# A helical minibinder against an Alistipes methyltransferase

The starting design was a 69-residue minibinder that laid two helices against its target, the methylated-DNA--protein-cysteine methyltransferase from Alistipes. All structures and outcomes described here are computed predictions, plausible but not verified by experiment.

Target sequence: MEEAQLLYVTTPVAELGITATPRAVTSVFFRAQPPTAASGAREVTRGEAQRLLREAADQLEEYFAGLRRRFTLPLELRGTPFQRAVWEAVGRIPYGEVRSYARIAAEIGRPGACRAVGMANHRNPAVLLIPCHRVVGSDGSLTGYAGGVEAKRLLLELERNYKCDTEPEAVSSNVSKETLF

Starting design: SREELIARYRELEARKAALEAEKQDAMRRFQESSDGEEKLKYFFLARDRLAEIHAAQRQMNEIVLALRQ

A model of the two together, with the target as the first chain:
């Protein structure tokens, strides 16, 4: 039985931790705000990391390089039914777009739950993979992000300045779902 | 030739190391800056260096595959 592994990656916005089992990524978090679940994972170096964990690190680096718009990593996330509904709705926000907390609340059938959506967004177990930085206040305010307002702003600026001449694809994770058109 | 591929690999390795140093310097300047436009400048400089590192690594990987044949 293999335990979850933990790998830290340095990015332009912060140092991030990634936890994964051989089957799925289980968290992505800012190192300054580690989740309780990460304490059970064995820390490894990049060279020691299992295949999925190395792939996750590669995709994150491609994202921060402005070369990746979509992540193709299996996720195994724990949360309440409400939290999972929020994270699924947030996961549908396209790269370079934003949605309001109110819009997300309406999409999950809970239009009066903006504050609770904000809390679920803040408790996102897999930053970037669940793009909670793309959820903003109706007035454009950038509160409610685990990495803070500066990180959220920078991620949105990164997405507005995508490098259009190249788009690397993750070979290992997009084999089964590619359409021919 | 095999010798040319090895020489190219070493050249890319040196370039990648230089790009890593430049990326780290940009990230330090980003952290040290108090001006928002200056911070954004260094953030995108770090992004560009990271993209160049990725490209160099991709070329090095192609050379490794070629040498295995």
């Amino acid at each position: 039985m293999e335990e979850a592994q933990l790998l830290y990656v340095t990015t332009p916005v912060a140092e991030l931790g990634i936890t994964a089992t051989p089957r799925a990524v289980t968290s992505v978090f800012f190192r300054a705000q580690p989740p309780t679940a990460a304490s059970g994972a064995r820390e490894v170096t990049r060279g020691e990391a299992q295949r999925l964990l190395r792939e996750a690190a590669d995709q994150l680096e491609e994202y921060f390089a402005g070369l990746r718009r979509r992540f193709t990593l299996p996720l195994e996330l724990r949360g309440t039914p409400f939290q999972r509904a929020v994270w699924e709705a947030v996961g549908r926000i396209p790269y370079g777009e934003v949605r309001s907390y109110a819009r997300i609340a309406a999409e999950i059938g809970r239009p009066g739950a903006c504050r609770a959506v904000g809390m679920a967004n803040h408790r996102n177990p897999a930053v970037l993979l669940i793009p909670c930085h793309r959820v903003v206040g109706s007035d454009g305010s950038l509160t409610g992000y685990a990495g803070g307002v500066e990180a959220k702003r920078l991620l949105l600026e990164l997405e507005r300045n995508y490098k259009c001449d190249t788009e690397p694809e993750a070979v290992s994770s997009n084999v089964s779902k590619e359409t021919l058109f | 030739s095999r010798e040319e591929l090895i020489a190219r690999y070493r050249e890319l390795e040196a370039r990648k190391a230089a790009l890593e140093a430049e990326k780290q310097d940009a990230m330090r300047r980003f952290q040290e800056s108090s001006d928002g436009e200056e911070k954004l400048k260094y953030f995108f400089l770090a992004r560009d260096r990271l993209a160049e590192i990725h490209a160099a690594q991709r070329q090095m990987n192609e050379i490794v595959l070629a040498l295995r044949q």

The binder's second helix made most of the contacts. Its F43 sat in a hydrophobic patch formed by target P12, V13, L154 and L158, while L50 and H54 met the target stretch from E61 to L67. Binder K39 and D48 formed salt bridges with target E150 and K163, respectively. From the first helix, M27 reached target T11 and P12, and F30 reached target L154.

Each design made one change to the incumbent, the best design so far, and was compared with it.

## Along the second helix

The first design carried A51->Y, at an alanine that only grazed target A65, L67 and K163. Predicted binding was stronger, and it became the incumbent. The tyrosine rested against target L67 and K163, probably filling space that a methyl group could not reach.

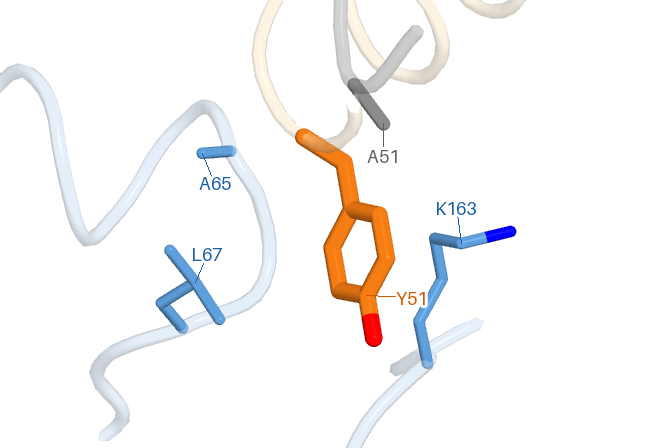
Binder A51->Y, with the old side chain in gray, the new one in orange, and target A65, L67 and K163 in blue. Only one of the repeated predictions is pictured each time, with dashes for its possible hydrogen bonds; a bond that most other predictions lack is treated as absent in the text.

F44->M replaced a ring lying against target E157, L158 and N161. The change was predicted to be harmless but brought no gain, so it was not kept. Methionine touched only N161, while binder L40 gained contact with target L154, perhaps compensating.

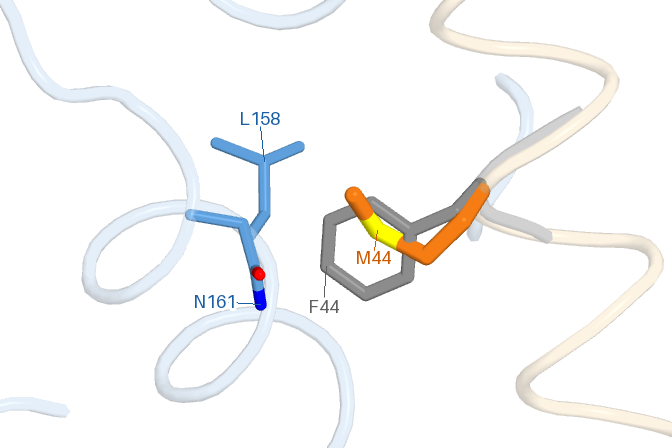
Binder F44->M near target L158 and N161, with the old binder laid onto the new pose.

D48->L altered the aspartate paired with target K163. Predicted affinity was far lower, and aspartate stayed. The binder could not be placed reliably, so losing the salt bridge is only a plausible explanation.

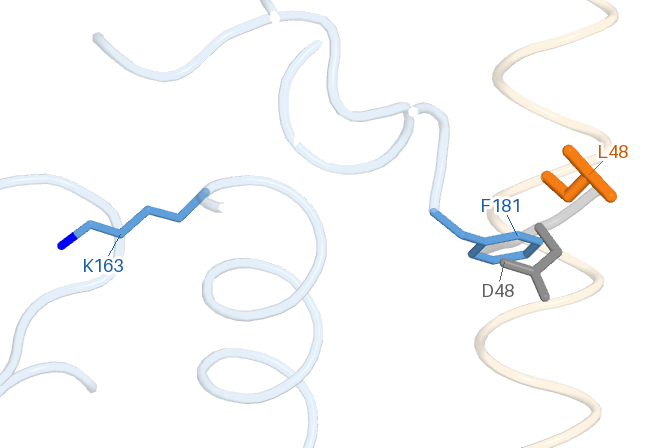
Binder D48->L with target K163 and F181.

Near the binder's C-terminus, R68->N replaced an arginine that brushed target V175 and T179. Predicted binding was essentially unchanged, and the incumbent stood. The pose shifted and the asparagine found no lasting partner, suggesting that this position contributed little.

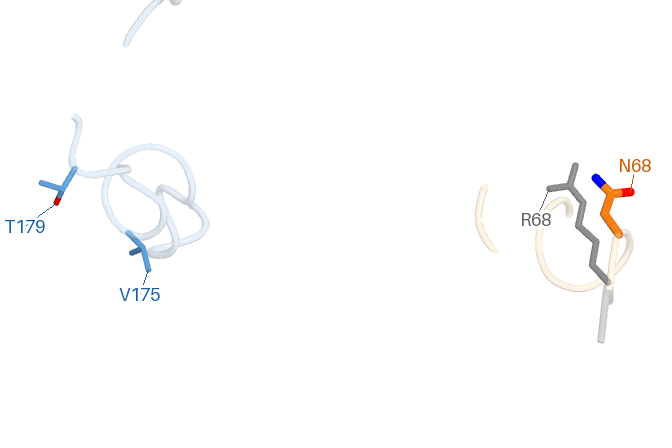
Binder R68->N with target V175 and T179.

F44->Y added a hydroxyl to the ring beside target E157, L158 and N161. This was predicted to be very harmful and was dropped. Tyrosine hydrogen-bonded to E157 and N161, but neither it nor binder R47 retained contact with target L158. Methionine had left L158 at no cost, so the likelier problem was accommodating a hydroxyl on a rigid ring. New hydrogen bonds need not repay the cost of displacing water and neighbors.

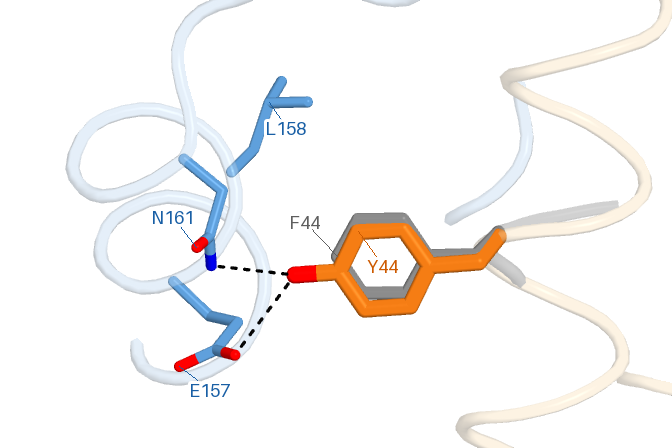
Binder F44->Y with target E157, L158 and N161, the old binder overlaid on the new pose.

H54->R changed a histidine resting on target E62 and L67. Predicted binding was much weaker, so histidine remained. Arginine might have been expected to pair with E62, but no dependable pose emerged. Its long, charged side chain may have suited the surface around L67 poorly.

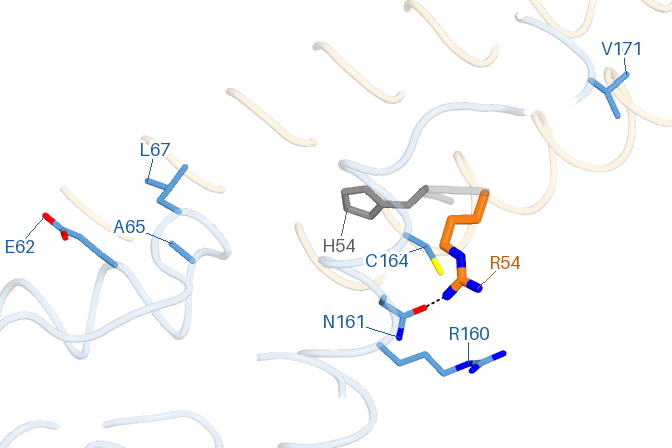
Binder H54->R with target residues including E62, A65 and L67.

## Between target P12 and L158

F43->R put arginine in place of the ring nestled among target P12, V13, L154 and L158. The design was discarded, with far lower predicted affinity. Its placement was uncertain, but burying a charge among nonpolar side chains would probably be costly.

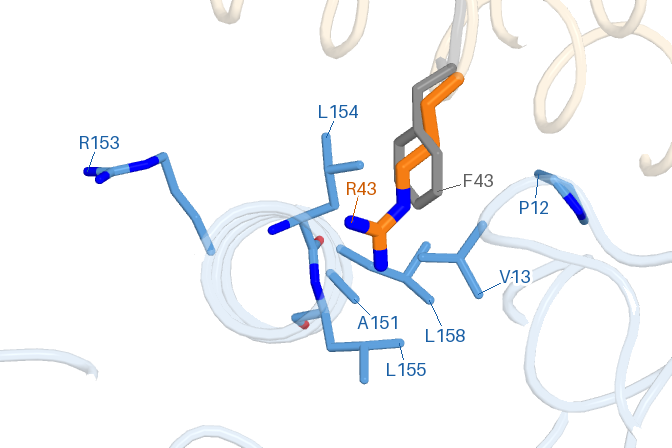
Binder F43->R, laid onto the earlier pose, with target residues including P12, V13, L154 and L158.

R47->T shortened an arginine that touched target A65, L158 and K163 and hydrogen-bonded to the backbone of N161. The change was predicted to be helpful and joined Y51 in the incumbent. The binder shifted, settling threonine against target P12 and F64. Arginine's positive charge had been close to that of target K163, so relief of repulsion, a better fit, or both may explain the gain.

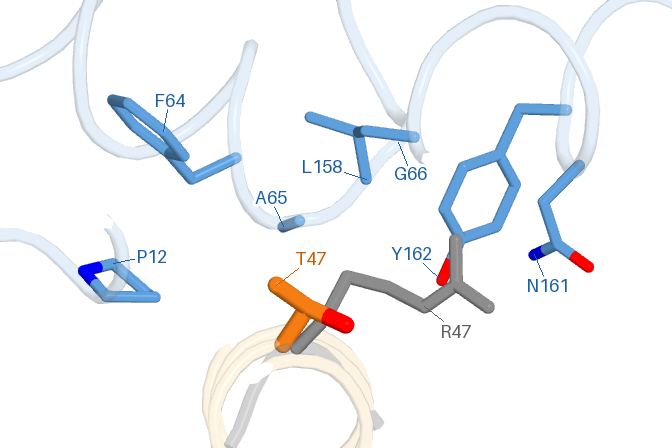
Binder R47->T with target residues including P12, F64, A65, L158 and N161.

## The hydrophobic patch and the surface around target E62

H54->I replaced a histidine that by now touched only target L67. Predicted affinity was higher, and this design became the incumbent. Isoleucine contacted target E61, E62 and L67, and binder R58 gained a salt bridge with E62. A compact nonpolar side chain probably suited the leucine and the glutamates' carbon stems better than histidine or arginine did, leaving the charge pairing to R58.

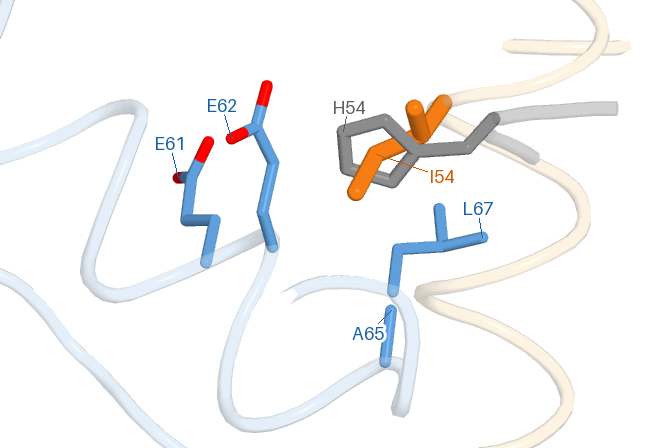
Binder H54->I with target E61, E62, A65 and L67.

F44->M was tried on this new background, where the ring still met target E157, L158 and N161. Predicted binding held about level, and phenylalanine was retained. Methionine kept L158 and N161. Elsewhere, the backbone of binder G36 hydrogen-bonded to target R153, and binder L40 and F43 reached target L154 and F64, respectively. These additions may simply have offset the loss of the ring.

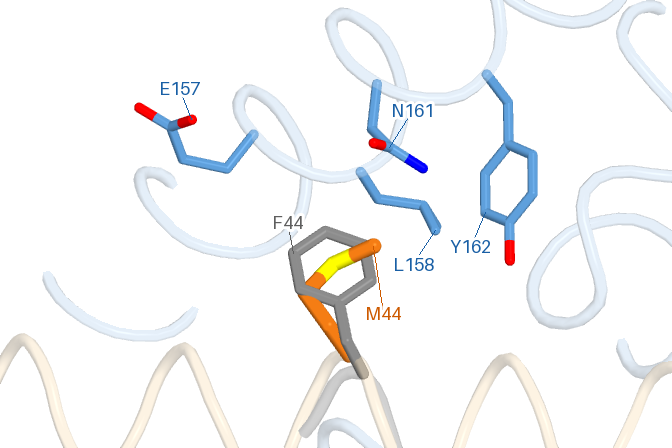
Binder F44->M with target E157, L158, N161 and Y162.

F43->R also recurred, with the ring still surrounded by target P12, V13, L154 and L158. Predicted binding was again far weaker, and the incumbent stayed. No trustworthy pose was found, consistent with a patch that still disfavored charge.

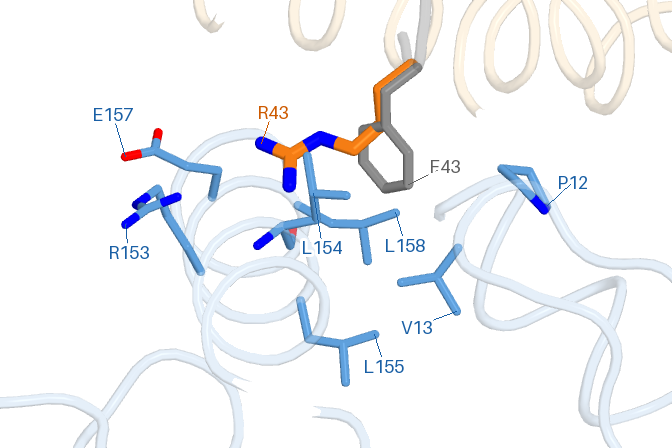
Binder F43->R, superimposed on the earlier pose, with target residues including P12, V13, L154 and L158.

L50->V trimmed a leucine in contact with target E61, F64 and A65. The change was predicted to be harmful and was not carried forward. Valine kept E61 and A65 but traded F64 for P12, while binder Y51 picked up target A65. Leucine's reach to F64 probably mattered more than these gains, and valine is also less favorable in helices.

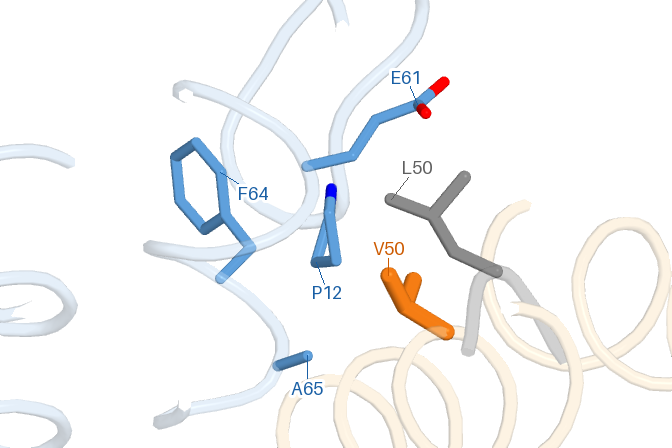
Binder L50->V with target P12, E61, F64 and A65.

## The edges of the interface

In the first helix, K23->Y replaced a lysine with no consistent target contact. Predicted affinity hardly moved, so lysine stayed. Tyrosine hydrogen-bonded to the backbone of target T10 and leaned on P12, and binder T47 gained a hydrogen bond to target Y162. The contacts do not explain the lack of benefit.

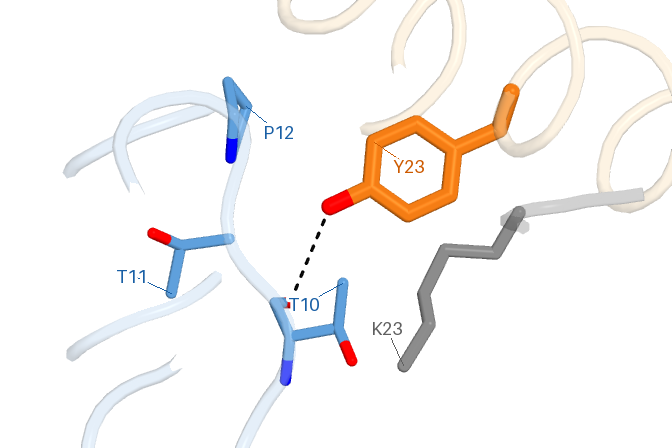
Binder K23->Y with target T10, T11 and P12.

K39->R exchanged the lysine paired with target E150 for another positive residue. The swap was predicted to be harmless, without displacing the incumbent. Arginine kept the salt bridge and also lay against E150, suggesting that charge mattered more than shape here.

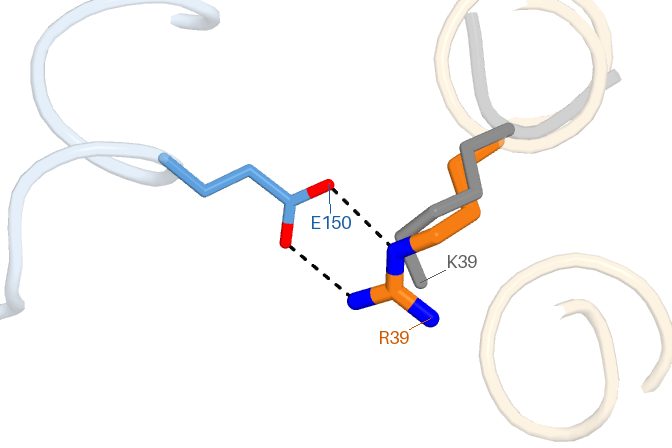
Binder K39->R with target E150.

## Around the target's P12 loop

T47->L enlarged the residue touching target P12 and F64. Predicted binding was much weaker, and threonine was kept. Leucine preserved those contacts and added target L158, but binder M27 lost target T10 and binder A46 lost target P12. The extra bulk may have wedged its neighbors away, which would also fit threonine's advantage over arginine.

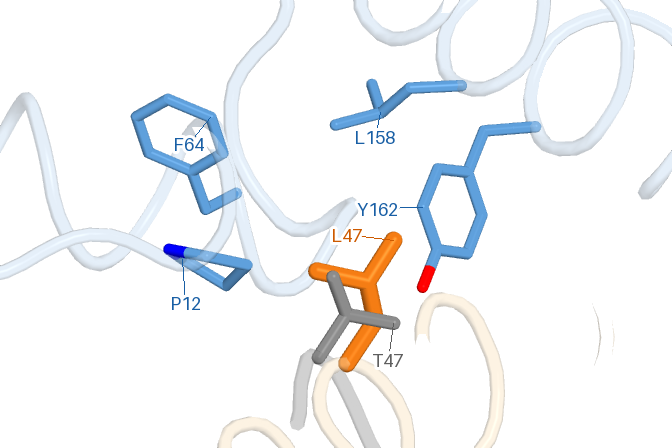
Binder T47->L with target P12, F64, L158 and Y162.

F43->Y added a hydroxyl to the ring held by target P12, V13, L154 and L158. Predicted affinity was far lower, so phenylalanine remained. There was no reliable pose to inspect, but together with arginine, this suggests that the patch could not accommodate a longer, polar-tipped side chain.

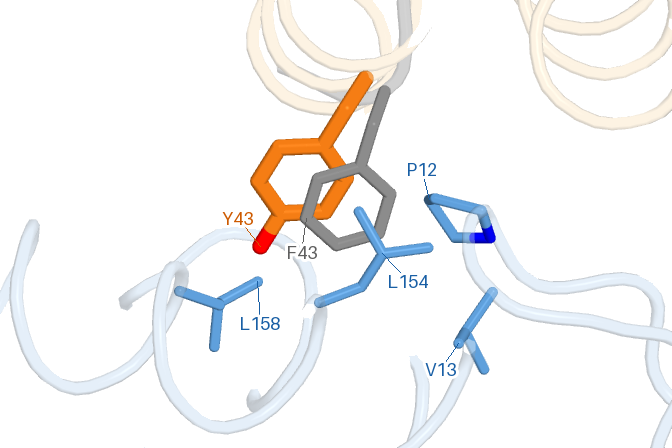
Binder F43->Y, laid onto the earlier pose, with target P12, V13, L154 and L158.

M27->V replaced a methionine lying across target T10 and P12. The change was predicted to be very harmful and was set aside. Valine only skimmed T10 and was probably too short to span the gap from the first helix.

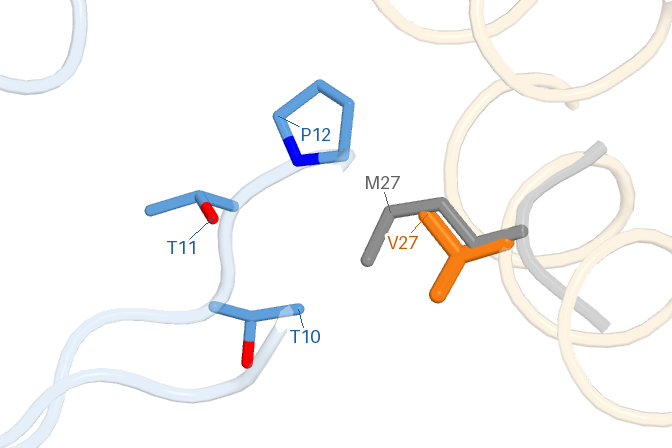
Binder M27->V with target T10, T11 and P12.

## The interface as a whole

The best design carried R47->T/A51->Y/H54->I. Its predicted binding was far stronger than the starting design's, and its interface was modelled with confidence.

Final design: SREELIARYRELEARKAALEAEKQDAMRRFQESSDGEEKLKYFFLATDRLYEIIAAQRQMNEIVLALRQ

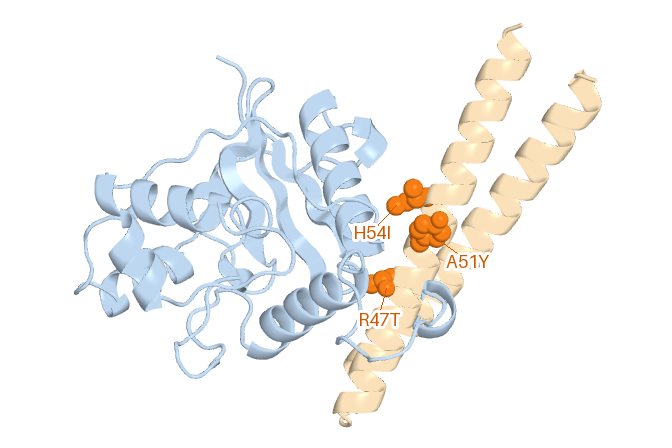
The final complex, with the target in pale blue, the binder in pale orange, and the changed side chains T47, Y51 and I54 as orange spheres.

The predictions favor a largely nonpolar binder face with closely matched side-chain sizes. At its center, they favor phenylalanine at 43 for the target's P12, V13, L154 and L158 patch, phenylalanine or methionine at 44, and a small residue such as threonine at 47. Reach appears to matter for binder M27, toward target T10 and P12, and for binder L50, toward target F64. Binder Y51 and I54 cover target L67.

Around this face, the modelled interface pairs lysine or arginine at 39 with target E150, and binder R58 with target E62. Aspartate was favored over leucine at 48, although its salt bridge was absent from the final interface.

The predictions argue against arginine or tyrosine at binder position 43, tyrosine at 44, bulk at 47, arginine at 54, and shortening 27 or 50 to valine. They favor extra contacts only where the surrounding fit is preserved, and even then a new contact may bring no gain.